Target, carbohydrate binding domain-containing protein from an unclassified Marinomonas: MTLLKTLMTTAACTIAISAAQAASVPIENASFEQKWNGWEDTDPSAISGEAYDGSKSAKLEGAGAKAEQVVSVQEDTDYVLTAWVKGKGTIGITAGANTKTADVESSDWQQATVTFNSGSSSSVTIFSAYNGGKGRFDAFSLESK

Starting antibody Fv, numbered sequentially along each chain: VH: QVQLQQSDAELVKPGASVKISCKASGYTLLNQYIHWAKQKPEQGLEWIGYIIILQGETKYNEKFKGKATLTADKSSSTAYMQLNSLTSEDSAVYFCKRRTLNHWGQGTTLTVSS VL: DIQMTQSPASLSVSVGETVTITCRASENIGKSLAWYQQKQGKSPQLLVYAASNLEDGVPSRFSGSGSGTQYSLKINSLQSEDFGSYYCQHRDSGTSTFGGGTRLEIK

Predicted starting complex, target first:
Amino acid sequence: MTLLKTLMTTAACTIAISAAQAASVPIENASFEQKWNGWEDTDPSAISGEAYDGSKSAKLEGAGAKAEQVVSVQEDTDYVLTAWVKGKGTIGITAGANTKTADVESSDWQQATVTFNSGSSSSVTIFSAYNGGKGRFDAFSLESK
Amino acid sequence: QVQLQQSDAELVKPGASVKISCKASGYTLLNQYIHWAKQKPEQGLEWIGYIIILQGETKYNEKFKGKATLTADKSSSTAYMQLNSLTSEDSAVYFCKRRTLNHWGQGTTLTVSS
Amino acid sequence: DIQMTQSPASLSVSVGETVTITCRASENIGKSLAWYQQKQGKSPQLLVYAASNLEDGVPSRFSGSGSGTQYSLKINSLQSEDFGSYYCQHRDSGTSTFGGGTRLEIK
């Protein structure tokens, strides 16, 4: 009258949780198909008909030019920002006083990547910026790691 | 379906303060820049500044520093502009707007009458 | 600060005429310029952004042009609904500045 119960249950649940859970952060109009909707552009900037994704991209044309959007994030979380860049420019992310950037200079569309931790911040500013030459920016993505 | 709804017209005395509201409807407006502009009768538009509702971050036209104070309430998706030490020069229609959309609030008329 | 000088301050014109309104910036603004139309008692409406791009739904009789410090809004074959006020706006990294406006009146 001894029933032996073997419980072989735990590893599959852990693997599914940890392996699958890069979560996308919503970015309004991430590919500029609705022009500047969701973005605060600082001039000289324009919507370009030359694009990596869709038909439109953000073009930054001179010193001071920037396109930025504030998005909600989880505190103390690692994130990866990516965008496609043609020409010369910078993508970046600011959480409080902390800014991380990646520079690109390429004659073809090249993916730029920035990693950062949100620290005590529950929102961040994602941006593209002019960096000494005209650049086009498209297809922003922000994911937790 | 995004709307910016401003508070009603105000009639106030010189030296008083007033607080004008701009309520944003729609999830994405919390992370948008809400700009404010002043228009005196038969005169042009003047940019006052902006606020980001989600962060509370502001930027001002230097001309309006000390006159205008921009604040926000995230829970109600509302931006506010307080105008201090009112004079007849502050009598105007005040608009809020999103920068990149053709979405202006309906305007709030302020009359400062001695 | 960048100054925007808009001219003329007013125009009296007839339906069917062609109108040109200009804005001059105190320094190079790199096509960072928008045009708005405002009917009396209404909010401004965007016509043109980035100097030359028509906003969706704006009639093709409107066109914007210019670069550097000189910009223009042209209205071909003016219609009765085009009377009102017009403003240029510079959008920049420091401040945003409107031109003084142009009142377009029926002759």

All structures and outcomes here are model predictions, and none has been measured experimentally.

## Round 1

Problem: Do heavy R99V and L101F tighten or loosen binding?

Solution: They are predicted to loosen it. Heavy R99 forms salt bridges with target E40, D41 and D43, while heavy L101 rests against target N37. The variant has no reliable pose, possibly because valine cannot pair with those acids.

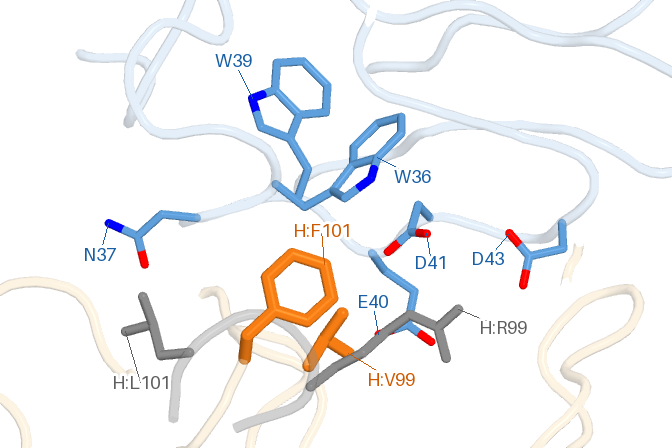
Heavy R99V and L101F near target N37, E40, D41 and D43, with old side chains gray, new ones orange and target residues blue. These views use one predicted model apiece and draw its polar contacts as dashes; the text follows the consensus of the predictions, so the two can differ.

## Round 2

Problem: With heavy L54Y and L101V, is the grip tighter or looser?

Solution: Looser, by prediction. Heavy L54 originally lies against target V70 and S123. The variant cannot be placed confidently, so neither substitution can be singled out.

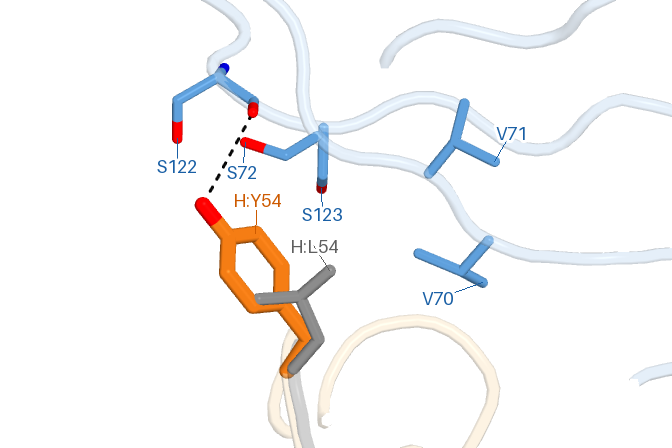
Heavy L54Y near target V70 and S123.

## Round 3

Problem: Does heavy T100I bring stronger binding?

Solution: No, predicted binding weakens greatly, leaving no dependable pose. Heavy T100 touches target W36 and hydrogen-bonds to its backbone. Isoleucine lacks the hydroxyl and may be too bulky here.

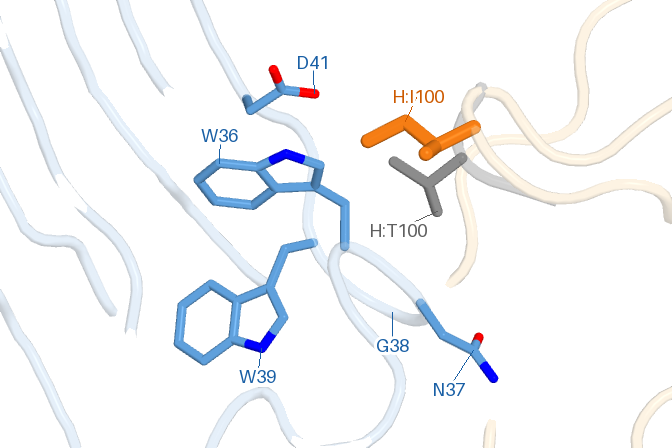
Heavy T100I near target W36 and N37.

## Round 4

Problem: True or false: heavy Y33L boosts affinity.

Solution: False; computed affinity falls sharply. Heavy Y33 leans on target E40, and with leucine the pose becomes uncertain. A broad aromatic face may be needed.

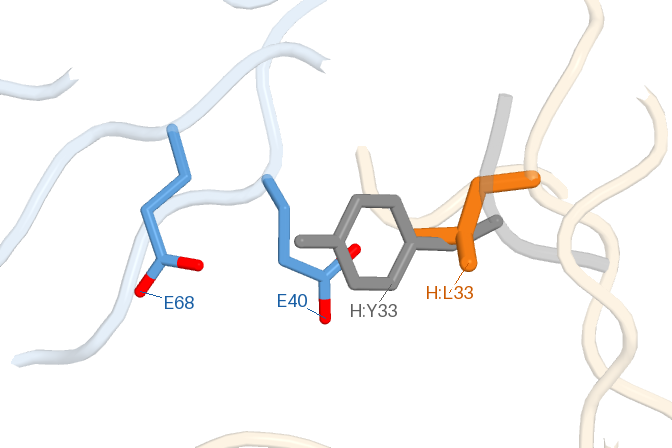
Heavy Y33L near target E40 and E68.

## Round 5

Problem: How does heavy Q32K affect binding?

Solution: Negatively, the model suggests. Lysine forms a salt bridge with target E28 where glutamine has no steady partner, but heavy L54 loses target V70. The new charge pair may not repay that loss. The starting design remains the current lead.

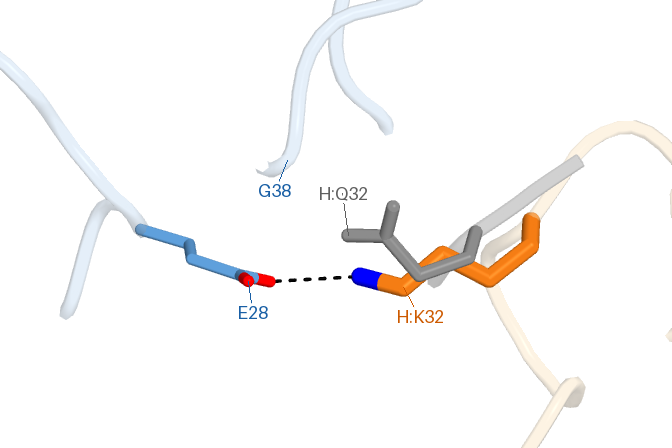
Heavy Q32K near target E28 and G38.

## Round 6

Problem: Does the heavy Y33W, L101K variant bind more tightly than the current lead?

Solution: Yes, it is predicted to, and both substitutions carry forward. Tryptophan extends the contact from target E40 to E68 and V70, plausibly through its larger ring system. Lysine only grazes target N37, and light N53 gains a hydrogen bond to the target S45 backbone.

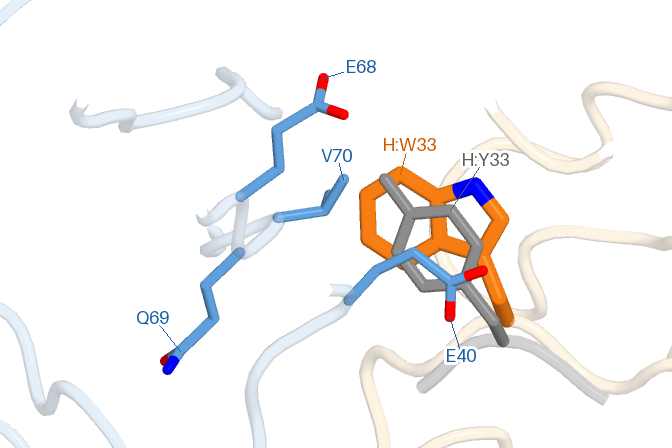
Heavy Y33W near target E40, E68 and V70.

## Round 7

Problem: Do heavy Q32K and T100G make binding tighter or looser?

Solution: Tighter, by prediction, so both stay. Lysine again pairs with target E28, while glycine gives up threonine's packing on target W36 and N37. Since Q32K alone hurts in round 5, glycine's small size or the changed background may make the difference.

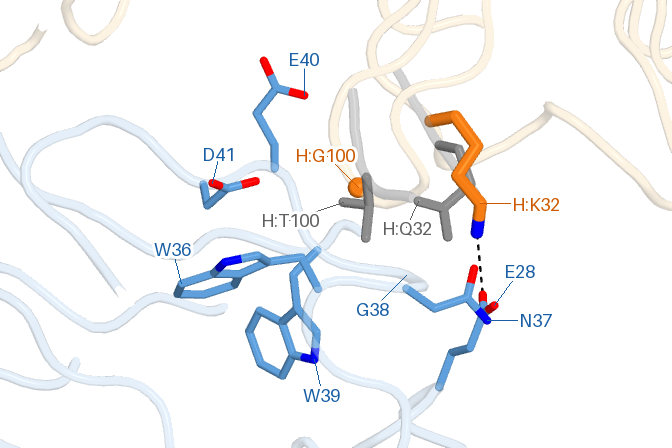
Heavy T100G and Q32K near target E28, W36 and N37.

## Round 8

Problem: With heavy W33Y and R99G, is binding tightened or loosened?

Solution: Loosened, in the model. Tyrosine keeps target E40 but gives up E68, Q69 and V70. Glycine forfeits the salt bridge to target D41, and heavy N31 loses target V70. Either substitution could be responsible.

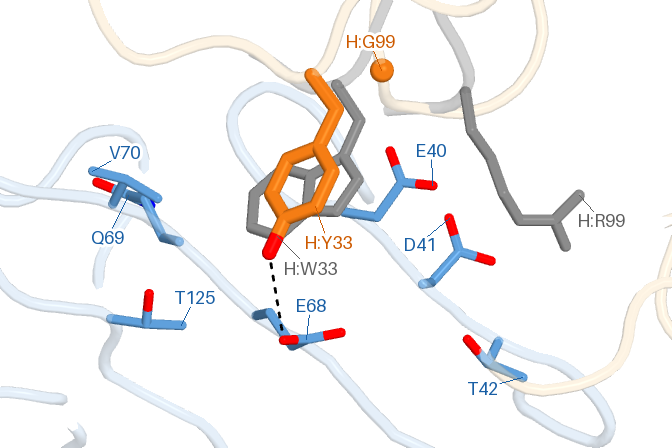
Heavy W33Y and R99G near target E40, D41, E68 and V70.

## Round 9

Problem: Does heavy N31R strengthen binding?

Solution: Yes, stronger binding is predicted, and R31 joins the current lead. Arginine still lies against target V70 but loses asparagine's hydrogen bond to that backbone. These contacts do not explain the gain, though positive charge may suit this acidic target.

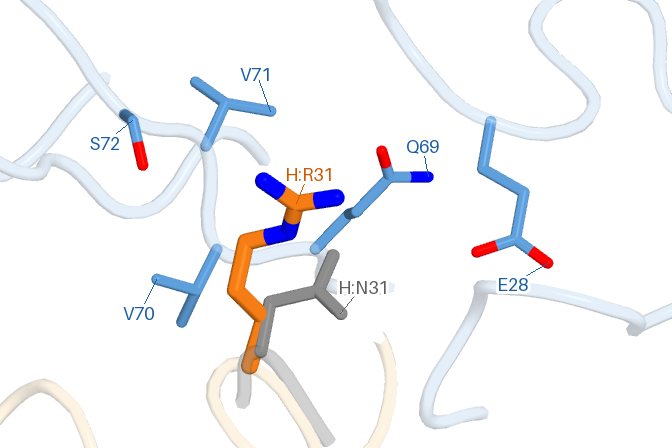
Heavy N31R near target V70, V71 and S72.

## Round 10

Problem: True or false: heavy R31N with W33Y raises affinity.

Solution: False; predicted affinity drops steeply. Asparagine recovers its backbone bond to target V70, but tyrosine retains only E40 from tryptophan's broad patch. Heavy Q55 also loses target T125, and light Y49 loses target W36. The restored bond apparently cannot compensate.

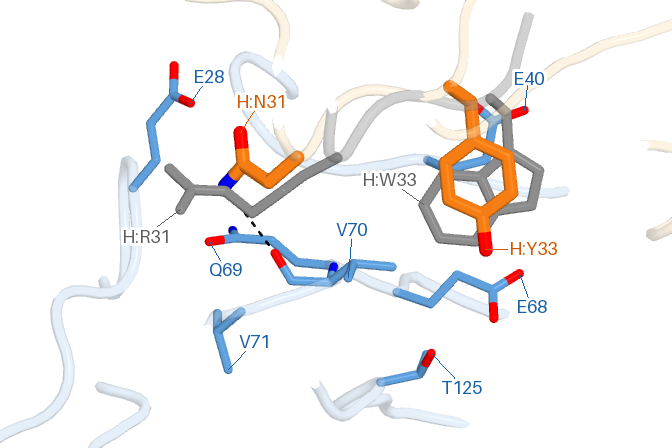
Heavy W33Y and R31N near target E40, E68, V70 and T125.

## Round 11

Problem: What impact do heavy Q55L and light D92P have?

Solution: A positive one, by prediction, and both are kept. Leucine sheds hydrogen bonds to target S123 and T125 but stays on V70, a fitting nonpolar partner. Proline makes little contact, yet neighboring light R91 gains packing and a backbone bond with target D43, perhaps because the loop is stiffer and less acidic. Heavy R31 gains a hydrogen bond to target S72, while heavy I52 leaves target V70.

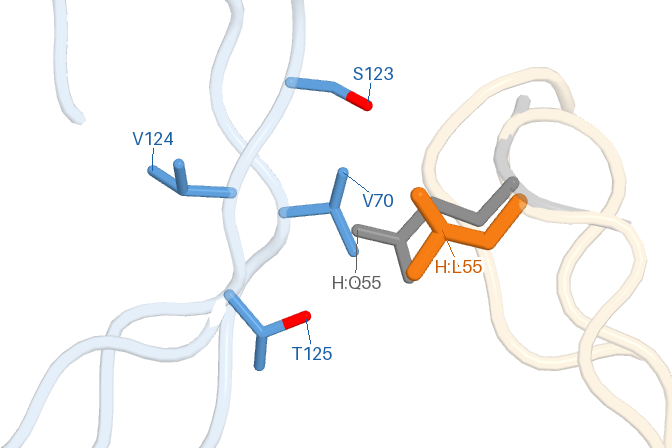
Heavy Q55L near target V70, S123 and T125.

## Round 12

Problem: Does the light S93M variant bind more tightly than the current lead?

Solution: No, less tightly, as modelled. Methionine reaches target T42, but the backbone bond to target G64 disappears, as do light R91's backbone contacts with target D41 and D43. The longer side chain probably displaces the loop.

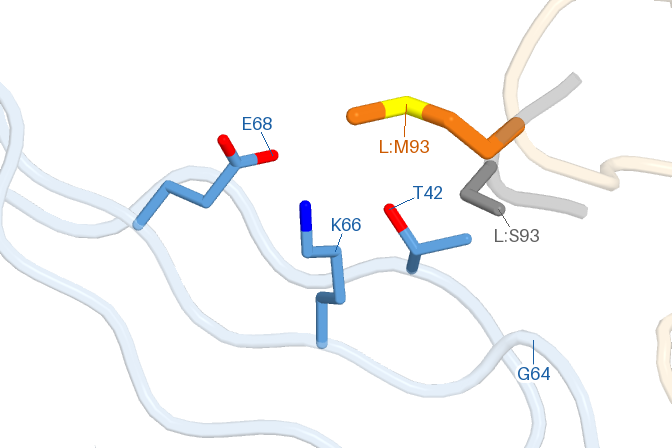
Light S93M near target T42 and G64.

## Round 13

Problem: Do heavy R99S and light L33V tighten or loosen binding?

Solution: They are expected to loosen it. Serine sits against target E40, surrendering arginine's packing on target W36 and salt bridge to D41. Light position 33 hardly meets target D43 either way, so the lost charge pair is the likelier cause.

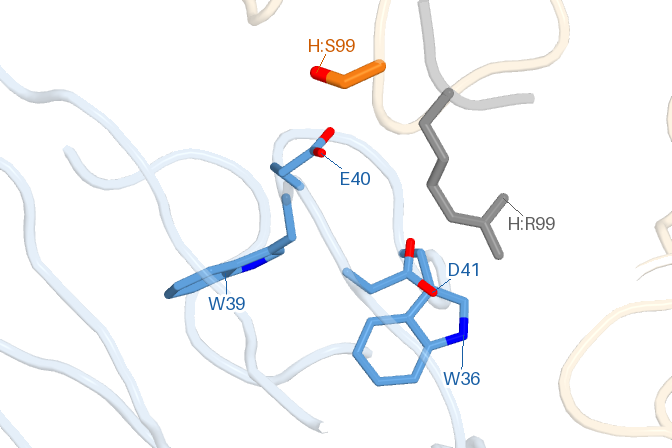
Heavy R99S near target W36, E40 and D41.

## Round 14

Problem: With heavy R31K and light S32N, is the grip tighter or looser?

Solution: Much looser, by prediction. Lysine keeps target V70 but misses the hydrogen bond to S72. Asparagine preserves serine's contacts with target D43, yet light R91 loses its bonds to target D41 and the D43 backbone, possibly through crowding.

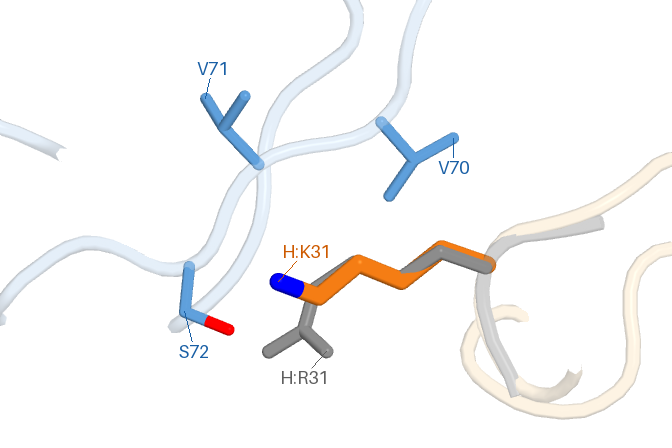
Heavy R31K near target V70 and S72.

## Round 15

Problem: Do heavy R31K and W33Y bring stronger binding?

Solution: No, modelled binding weakens greatly. Lysine again misses target S72. Tyrosine hydrogen-bonds to target E68 but abandons Q69 and V70, suggesting that a polar bond is a poor exchange for tryptophan's coverage.

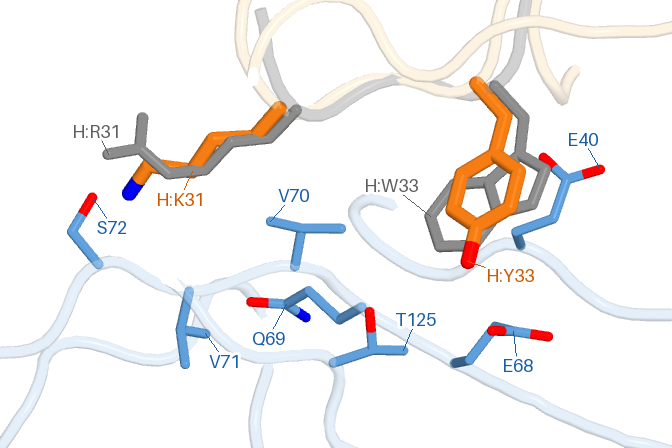
Heavy W33Y and R31K near target E68, V70 and S72.

## Round 16

Problem: True or false: heavy R31Y with light G30V, A50R and P92K boosts affinity.

Solution: False; computed affinity falls a long way. Tyrosine keeps arginine's contacts, valine meets target P44, and lysine only brushes target D43. Light R50 gains a salt bridge to target E61 but loses alanine's hold on D43, perhaps being too large there. Heavy L55 and R99 also lose packing, and the blame cannot be divided.

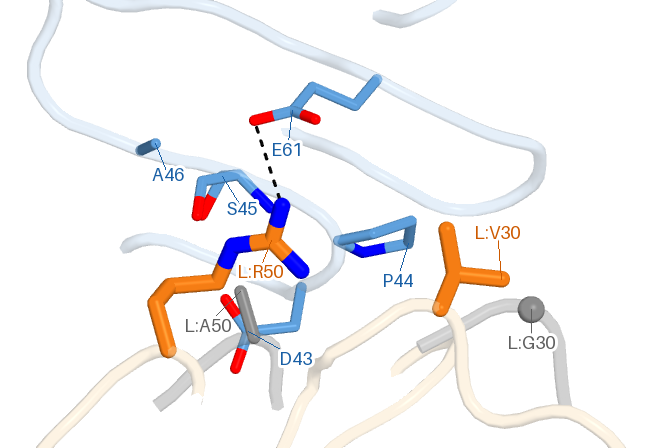
Light A50R and G30V near target D43, P44 and E61.

## Round 17

Problem: How do heavy L54I and R99S with light L33V and N53Y affect binding?

Solution: Favorably, the model predicts, and all are kept. Light Y53 trades a backbone bond to target S45 for packing on A46 and E61 and a hydrogen bond to E61. Heavy I54 keeps target S123. Heavy S99 again gives up target D41, but heavy K101 now supplies that salt bridge. Because R99S with L33V hurts in round 13, L54I, N53Y or both appear to tip the balance.

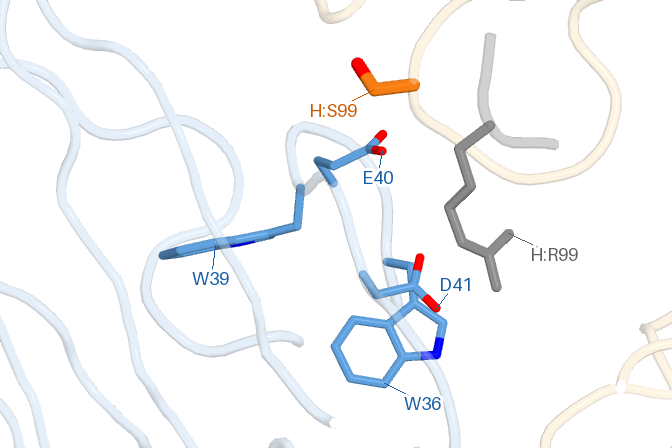
Heavy R99S near target W36, E40 and D41.

## What the predictions favor

The best design overall comes from round 17, with a confidently modelled interface and far better predicted binding than the start: VH: QVQLQQSDAELVKPGASVKISCKASGYTLLRKWIHWAKQKPEQGLEWIGYIIIILGETKYNEKFKGKATLTADKSSSTAYMQLNSLTSEDSAVYFCKRSGKNHWGQGTTLTVSS VL: DIQMTQSPASLSVSVGETVTITCRASENIGKSVAWYQQKQGKSPQLLVYAASYLEDGVPSRFSGSGSGTQYSLKINSLQSEDFGSYYCQHRPSGTSTFGGGTRLEIK

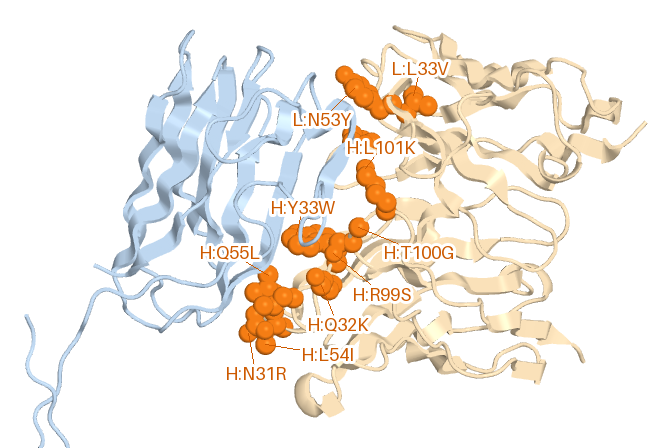
The final complex, with the target pale blue, the binder pale orange and side chains that differ from the start as orange spheres.

The predictions favor broad packing around target E40 and V70. Tryptophan at heavy 33 spans that surface, supported by arginine at heavy 31 and aliphatic side chains at heavy 52, 54 and 55. Heavy H35 adds a hydrogen bond to target E40.

They also favor complementary charges: heavy K32 with target E28, heavy K101 with target D41, light R91 with target D41 and D43, and light D56 with target K35. Heavy R99 appears replaceable when another residue pairs with target D41.

Small residues seem best at heavy 100 and at light 32, 50 and 93, where the binder approaches the target backbone, while light Y53 offers a ring and a hydroxyl to target A46 and E61.

The models argue against shrinking heavy W33, replacing heavy R31, adding bulk at those small positions, or gaining a salt bridge at the expense of existing packing.